# Fitting a minibinder to holo-[acyl-carrier-protein] synthase

The site on this Fibrobacterota holo-[acyl-carrier-protein] synthase sets aromatic and aliphatic side chains among acids and bases. A binder has to cover the greasy surface without stranding the charges beside it.

Target: MIKGIGTDVVEIQRIEKMISNYGDLFLKKVFTEQEMAFCNRMAFPAPHFAGRWAAKEAFYKALPVSCQQHSFWKSIEIIPGEDGRKPVVRIIDEKLKEVLKGESVSSVHVSISHERSICTAVVIIE

Starting 93-residue minibinder: MKEEIKKALEELEKKLSTGKYKTTDGSLRPISPETAKNVLELITLAGEGNVEKFKKKYNEVSDEDKEAFFIVLAVDVPEVLSEAVAKVIKKIQ

The two are predicted to dock like this:
């Protein structure tokens, strides 16, 4: 049974501006080292950072309300799956894991797409 | 400091005093009074061009406060203020 659905849309230029203005000070507060390593290997890192930003926002919105206070940007990371293509959500924060288990959450799904100027993400929590 | 920056700081203070800040699609997230105060002080010091006080305060606040500072800059401040803050940040990198 679906426990929540969240979506978010972000302009890639907004993330580009944050990177240009604030550099690693910004990136290290929002993204994990694994996420930064993956995105920085891409020919154009900003769309990949924007997609993960959208995914993290969508995740927050998909959470049961009781879990939202335990979620911050680095509570999760969005990494490549075993096939190297489909993104997966990895829950990092131990308190968030506990409250998700308390809500009988069994799985988290994410899909990320982008068109030239925007990224979208959808998260489904079951 | 420019009148536009002063107005932007006053509006930010009003927004953060509600205990919430806006996300990228306009939804609202809660912010604790302590984090809101620290974020406002950081943005005010940088908006005033006070590089040394900004650096000292930034090193004193928690990682959660630093996260909130960048999220607010990304989603809830006008460009004139974000550009003023960026000038200070570039001087400390």
């Amino acid at each position: 049974m679906i426990k929540g659905i969240g979506t978010d849309v972000v302009e890639i230029q907004r993330i580009e501006k944050m990177i240009s203005n604030y550099g690693d000070l910004f990136l290290k507060k929002v993204f994990t080292e694994q996420e930064m390593a993956f995105c920085n290997r891409m020919a154009f890192p900003a769309p990949h950072f924007a997609g993960r930003w959208a995914a993290k926002e969508a995740f927050y919105k998909a959470l049961p309300v009781s879990c939202q206070q335990h979620s911050f940007w680095k509570s999760i990371e969005i990494i490549p799956g075993e096939d190297g293509r489909k993104p997966v959500v990895r829950i990092i924060d131990e308190k968030l894991k506990e409250v998700l288990k308390g809500e009988s959450v069994s799985s988290v799904h994410v899909s990320i797409s982008h068109e030239r100027s925007i990224c979208t993400a959808v998260v489904i929590i079951e | 400091m420019k009148e536009e920056i002063k107005k932007a700081l006053e509006e930010l203070e009003k927004k953060l005093s509600t205990g919430k800040y806006k996300t990228t699609d306009g939804s609202l997230r809660p912010i604790s009074p302590e984090t809101a105060k620290n974020v406002l002080e950081l943005i005010t010091l940088a908006g005033e061009g006070n590089v040394e006080k900004f650096k000292k305060k930034y090193n004193e606040v928690s990682d959660e406060d630093k996260e909130a500072f960048f999220i607010v800059l990304a989603v809830d401040v006008p460009e004139v203020l974000s550009e003023a803050v960026a000038k200070v940040i570039k001087k400390i990198q």

Every structure and effect on binding here comes from prediction, not experiment. Each round modifies the best design so far, the incumbent.

## Round 1

Leucine in place of the binder's Phe70 is predicted to be severely damaging. The ring, on helix 4, lies against the target's Met18, Tyr22, Leu25, Phe26 and Lys29. Leucine loses Met18 and Phe26, and probably fills this hydrophobic pocket less well.

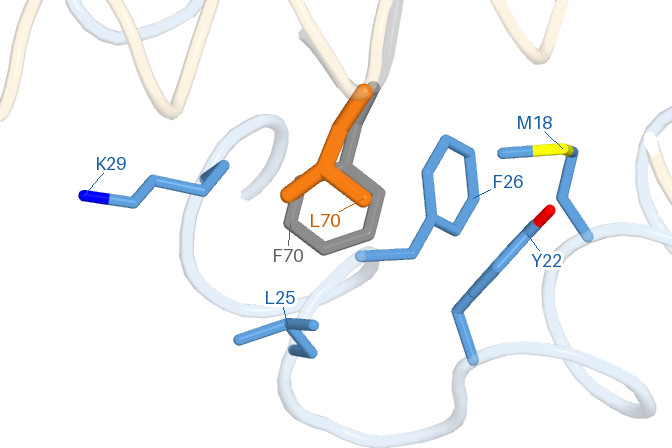
Leucine replacing Phe70 near Met18, Tyr22, Leu25, Phe26 and Lys29, with the old side chain gray, the new orange and target residues blue. The close-ups each come from a single predicted structure, whose polar contacts are dashed; some don't hold up in repeat predictions, and the text doesn't count them.

## Round 2

Alanine in place of Ser82, on binder helix 5, is predicted to be tolerated, scoring level with the incumbent. The hydrogen bond to the target's Tyr22 uses the binder's backbone and survives without the serine hydroxyl.

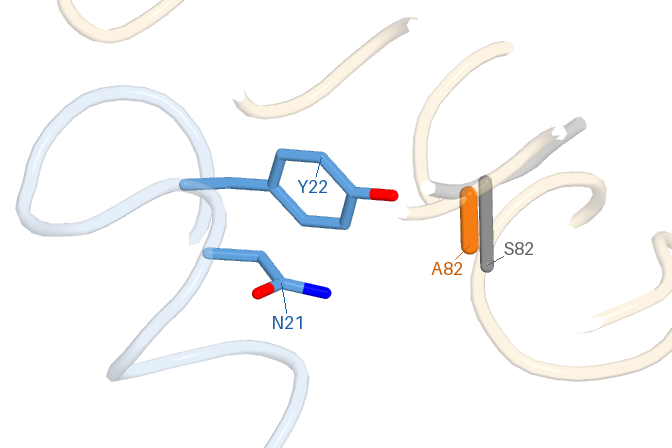
Alanine replacing Ser82 beside the target's Asn21 and Tyr22.

## Round 3

Phenylalanine in place of Tyr21, on the binder's first strand, makes no appreciable predicted difference. Tyrosine only grazes the target's Trp73 and phenylalanine makes no lasting contact, so the position seems peripheral.

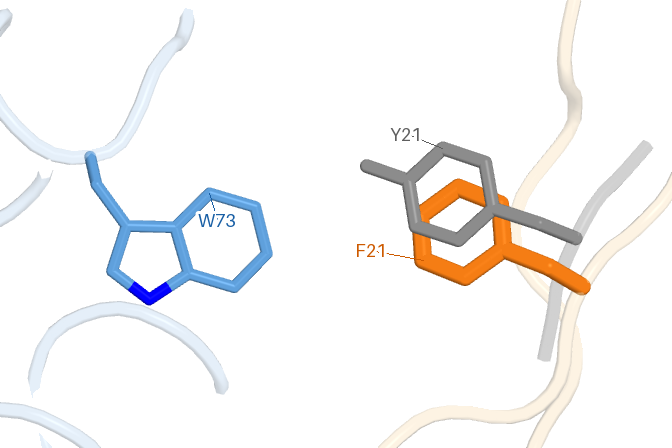
Phenylalanine replacing Tyr21 near the target's Trp73.

## Round 4

Glycine in place of the binder's Glu67, with methionine in place of Phe70, scores about level with the incumbent. Glycine gives up packing on the target's Trp73 and a hydrogen bond to its backbone. Methionine loses the target's Met18 but keeps the rest of the pocket, perhaps through its length and flexibility. Neither effect is isolated.

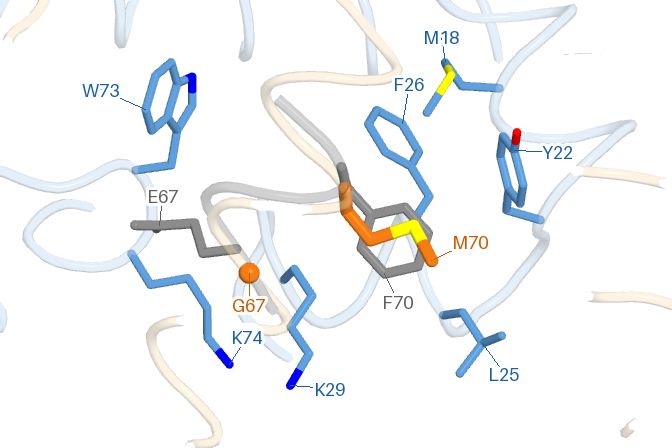
Glycine 67 and methionine 70 with the target's Met18, Tyr22, Leu25, Phe26, Lys29 and Trp73.

## Round 5

Tyrosine in place of the binder's Leu73 scores far below the incumbent. Leucine rests on the target's Tyr22, whereas the variant has no reliably modelled placement. The larger ring may not fit.

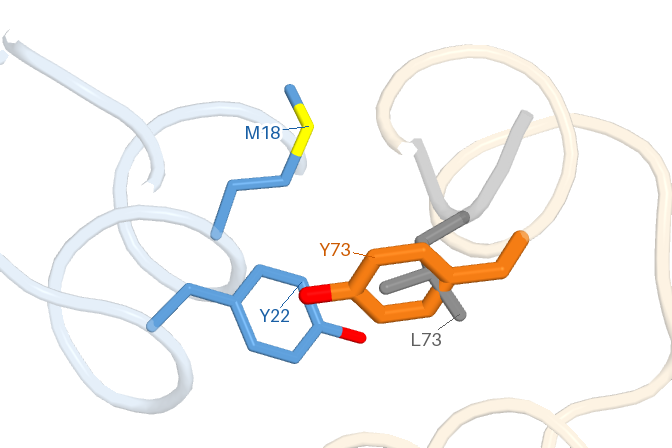
Tyrosine replacing Leu73 near the target's Met18 and Tyr22.

## Round 6

Asparagine in place of the binder's Glu67, with leucine in place of the terminal Gln93, is predicted to be very damaging. Asparagine leaves the target's Trp73 for Lys29, while leucine keeps contact with the target's Leu25 but cannot hydrogen-bond to Tyr22's backbone. Since glycine also abandoned Trp73, that loss alone is an incomplete explanation.

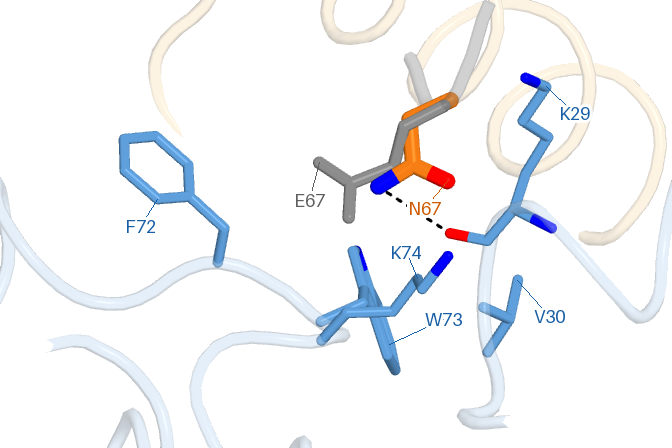
Asparagine replacing Glu67 near the target's Lys29, Phe72 and Trp73.

## Round 7

Glycine in place of Ile71, on binder helix 4, is predicted to be advantageous and gives a new incumbent. Packing against the target's Trp53 and Trp73 disappears, but the binder's Thr24 now hydrogen-bonds to Trp53 and touches Arg14, and its Asp25 packs against the target's Asp8. Removing a branched side chain may let that loop settle.

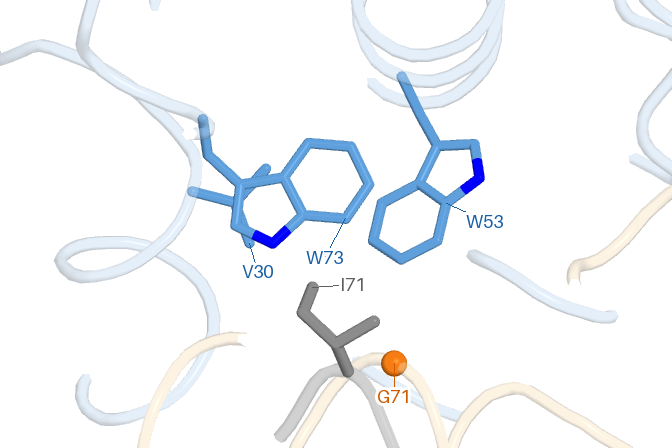
Glycine replacing Ile71 near the target's Val30, Trp53 and Trp73.

## Round 8

Asparagine in place of the binder's Asp63, with leucine in place of Ala86, scores far below the incumbent. Asp63 formed a salt bridge with the target's Lys29, and Ala86 sat against the target's Asn21 and Tyr22. The variant has no dependable docked structure; lost charge, added bulk or both could be responsible.

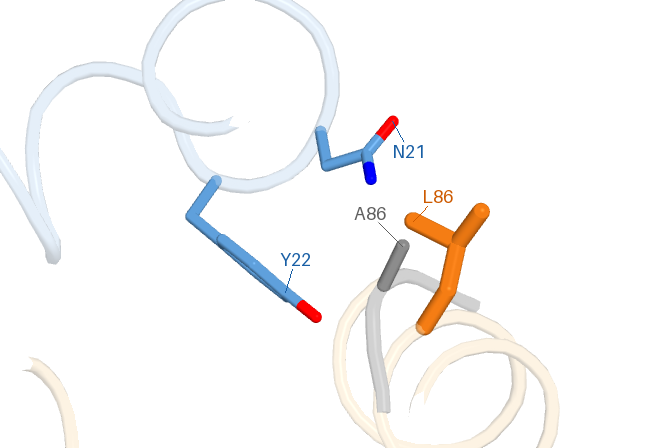
Leucine replacing Ala86 beside the target's Asn21 and Tyr22.

## Round 9

Leucine in place of the binder's Phe70, now alongside Gly71, is again predicted to be damaging. This time it keeps the target's Phe26 and reaches Trp73 but loses Met18 and Tyr22. Leucine apparently cannot span the pocket.

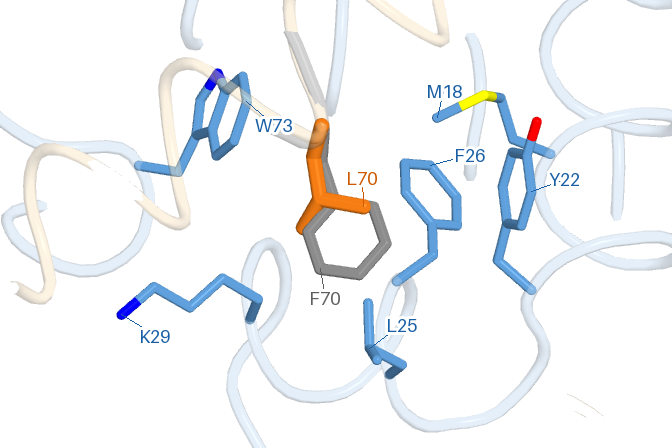
Leucine replacing Phe70 among the target's Met18, Tyr22, Leu25, Phe26, Lys29 and Trp73.

## Round 10

Asparagine in place of both Phe70 and Asp76 in the binder is predicted to be severely damaging. The pair removes the pocket-filling ring and a loop salt bridge to the target's Arg14, and the modelled placement becomes uncertain. A small amide in a greasy pocket is the likelier culprit, though this round cannot separate them.

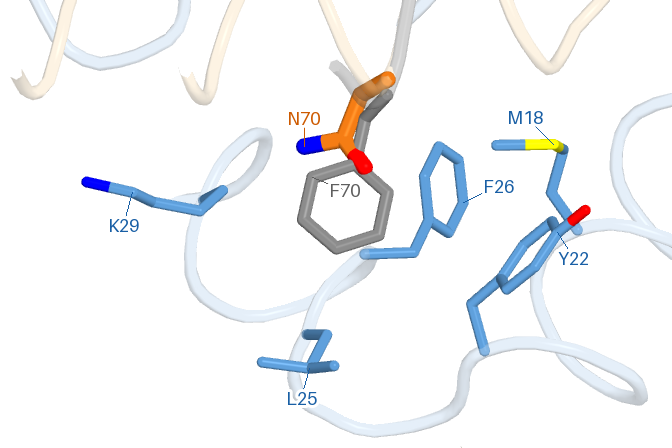
Asparagine replacing Phe70 near the target's Met18, Tyr22, Leu25, Phe26 and Lys29.

## Round 11

Histidine in place of the binder's Ala74 scores below the incumbent. It retains the backbone hydrogen bond to the target's Arg14 and packing on Met18 and Trp53, and adds packing on Arg14. However, the binder's Thr24 loses the target's Val10 and Trp53, suggesting that the bulk displaces this loop.

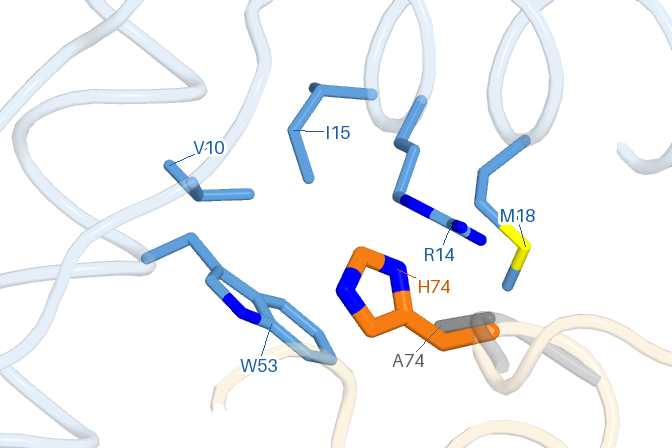
Histidine replacing Ala74 among the target's Val10, Arg14, Ile15, Met18 and Trp53.

## Round 12

Methionine in place of Arg29, on the binder's second strand, is predicted to be damaging. It still lies against the target's Tyr60 but cannot form arginine's salt bridge to Glu57, which probably wants a positive partner.

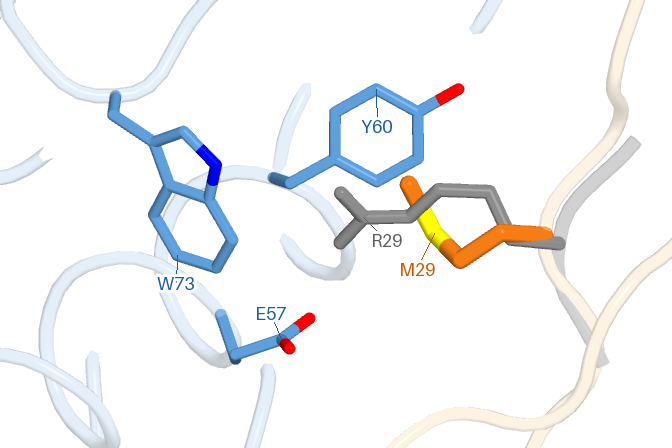
Methionine replacing Arg29 near the target's Glu57, Tyr60 and Trp73.

## Round 13

Glutamine in place of the binder's Ala74, with arginine in place of Gln93, scores below the incumbent. Position 74 keeps its contacts, but the binder's Thr24 again loses its hydrogen bond to the target's Trp53. Arginine forfeits Gln93's hydrogen bonds to the target backbone at Tyr22, Asp24 and Leu25. Either substitution could contribute.

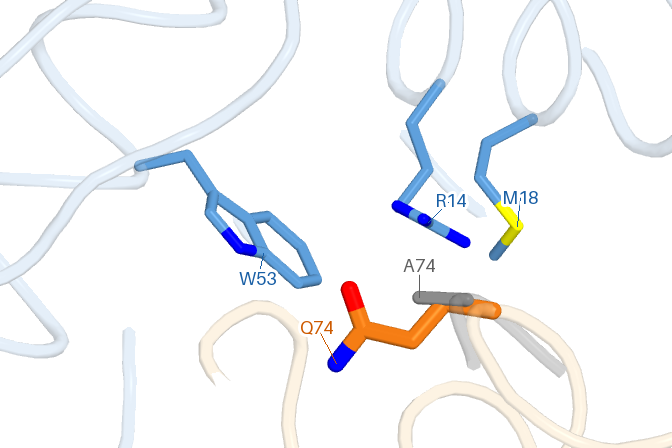
Glutamine replacing Ala74 near the target's Arg14, Met18 and Trp53.

## Round 14

Glutamine in place of the binder's Asp63, with asparagine in place of Lys90, is predicted to be strongly damaging. The salt bridge to the target's Lys29 vanishes, while position 90 only brushes the target's Asn21 before and after. Suspicion falls on the lost acid, without proof.

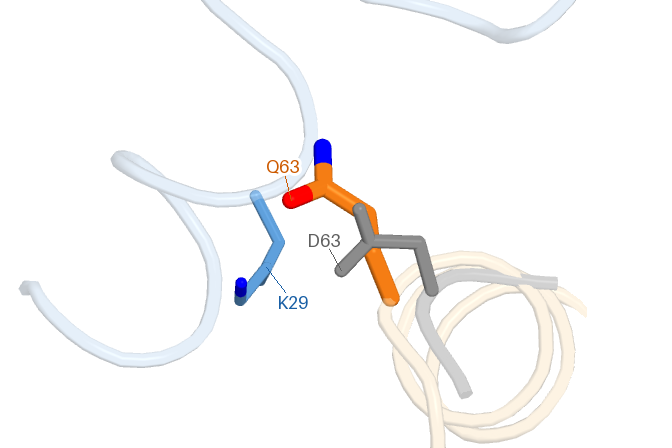
Glutamine replacing Asp63 beside the target's Lys29.

## Round 15

Asparagine in place of the binder's Asp76, with alanine in place of Ser82, scores above the incumbent and succeeds it. The salt bridge to the target's Arg14 goes, and the binder's Val75 packs there instead. Position 82 regains a backbone hydrogen bond to the target's Tyr22, absent since round 7. Alanine alone was neutral in the starting design, so the credit cannot be assigned.

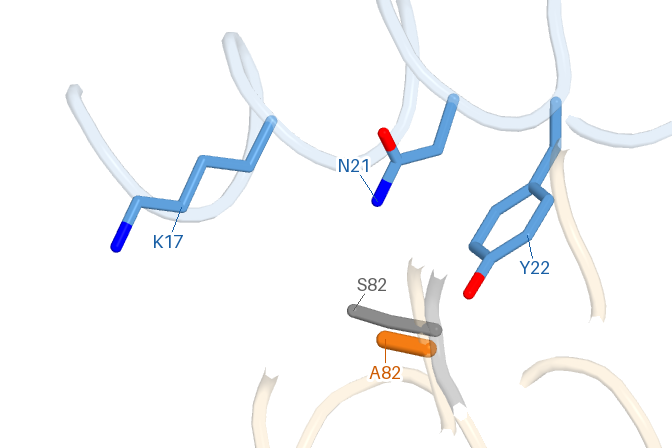
Alanine replacing Ser82 near the target's Lys17, Asn21 and Tyr22.

## Round 16

Leucine in place of the binder's Gln93 is predicted to be tolerated, leaving the incumbent standing. The hydrogen bonds to the target backbone disappear, while the binder's Glu79 gains a salt bridge to the target's Lys17. The terminal bonds seem dispensable, which points toward Asn67 as the trouble in round 6.

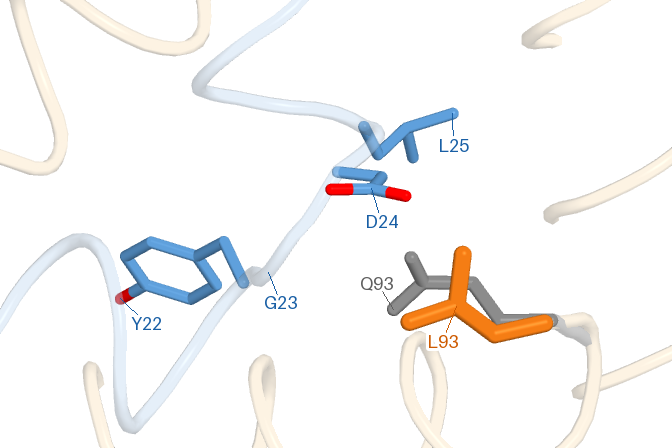
Leucine replacing Gln93 near the target's Tyr22, Gly23, Asp24 and Leu25.

## Round 17

Arginine in place of the binder's Gly71 is predicted to be advantageous and is carried forward. Where glycine skimmed the target's Trp73, arginine packs against it and takes over the salt bridge to Glu57 from the binder's Arg29. The binder's Thr24 also recovers its hydrogen bond to the target's Trp53, lost in round 15. Unlike isoleucine, a slender chain with a charged tip can apparently reach the acid without crowding.

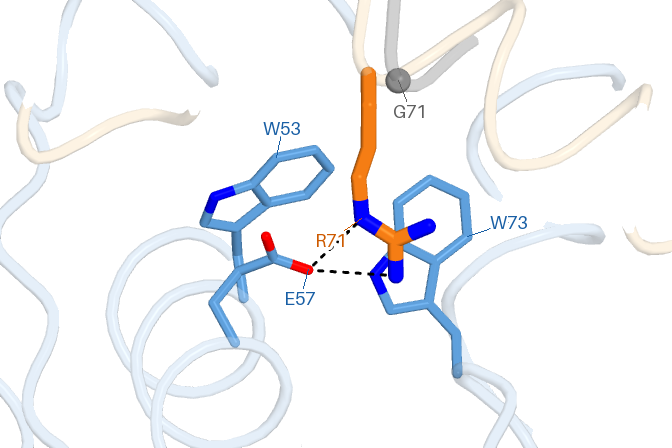
Arginine replacing Gly71 among the target's Trp53, Glu57 and Trp73.

## Round 18

Glutamine in place of the binder's Glu67 scores below the incumbent. It keeps the target's Lys29 and Trp73, including the backbone hydrogen bond, but loses Phe72, and the binder's Arg71 packs less against the target's Glu57. Charge may help in this setting, although glycine was tolerated in round 4's different context.

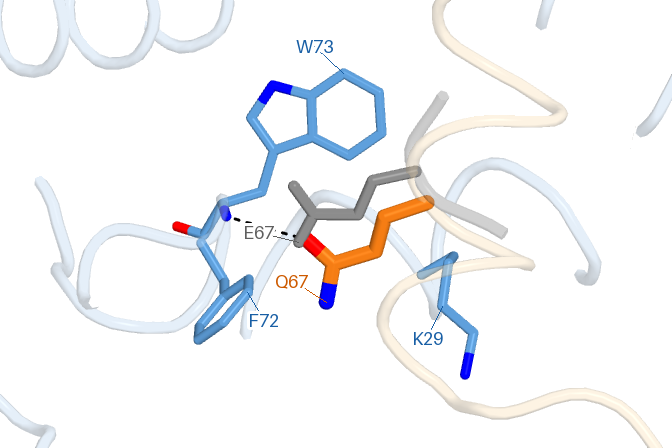
Glutamine replacing Glu67 near the target's Lys29, Phe72 and Trp73.

## Round 19

Phenylalanine in place of the binder's Glu67 is predicted to be damaging. The ring touches the target's Lys29 and Phe72 but loses Trp73, whose backbone it cannot hydrogen-bond. The binder's Arg71 again loses packing on the target's Glu57, hinting that positions 67 and 71 are coupled.

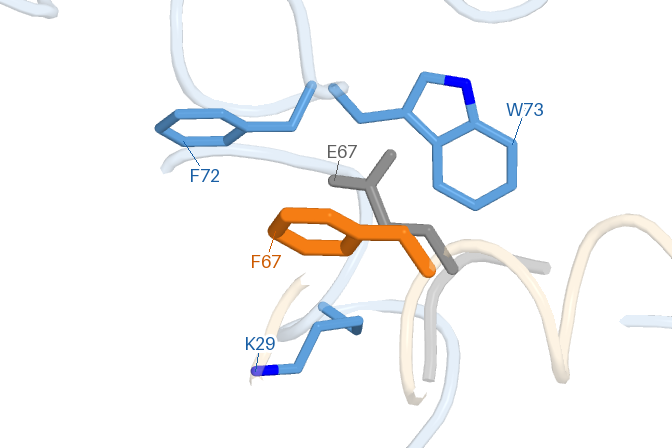
Phenylalanine replacing Glu67 near the target's Lys29, Phe72 and Trp73.

## What this target wants

The best design comes from round 17 and carries Arg71, Asn76 and Ala82. It scores far above the start, with a confidently predicted interface.

Final sequence: MKEEIKKALEELEKKLSTGKYKTTDGSLRPISPETAKNVLELITLAGEGNVEKFKKKYNEVSDEDKEAFFRVLAVNVPEVLAEAVAKVIKKIQ

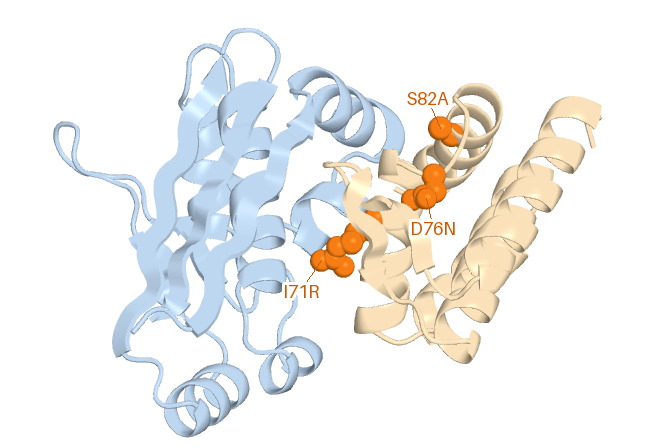
The final complex, with the target pale blue, the binder pale orange and side chains differing from the start as orange spheres.

The predictions favor an interface centered on binder helix 4. Phe70 fills the pocket around the target's Met18, Tyr22, Leu25 and Phe26, with methionine a possible alternative. Arg71 meets the target's Glu57 and Trp73, flanked by glutamate at binder position 67 and, less certainly, an acid at 63 for the target's Lys29. Leucine suits binder position 73, and alanine suits 74. Helix 5 covers the target's Tyr22, while the binder's Thr24 and Asp25 engage the target's Asp8, Trp53 and Lys61.

The predictions argue against leucine or a small polar residue at binder position 70, isoleucine at 71, extra bulk at 73 or 74, and amides or phenylalanine at 67. Arg29 is worth keeping, though it was tested only before Arg71 arrived. Binder positions 21, 82 and 93 allow some latitude.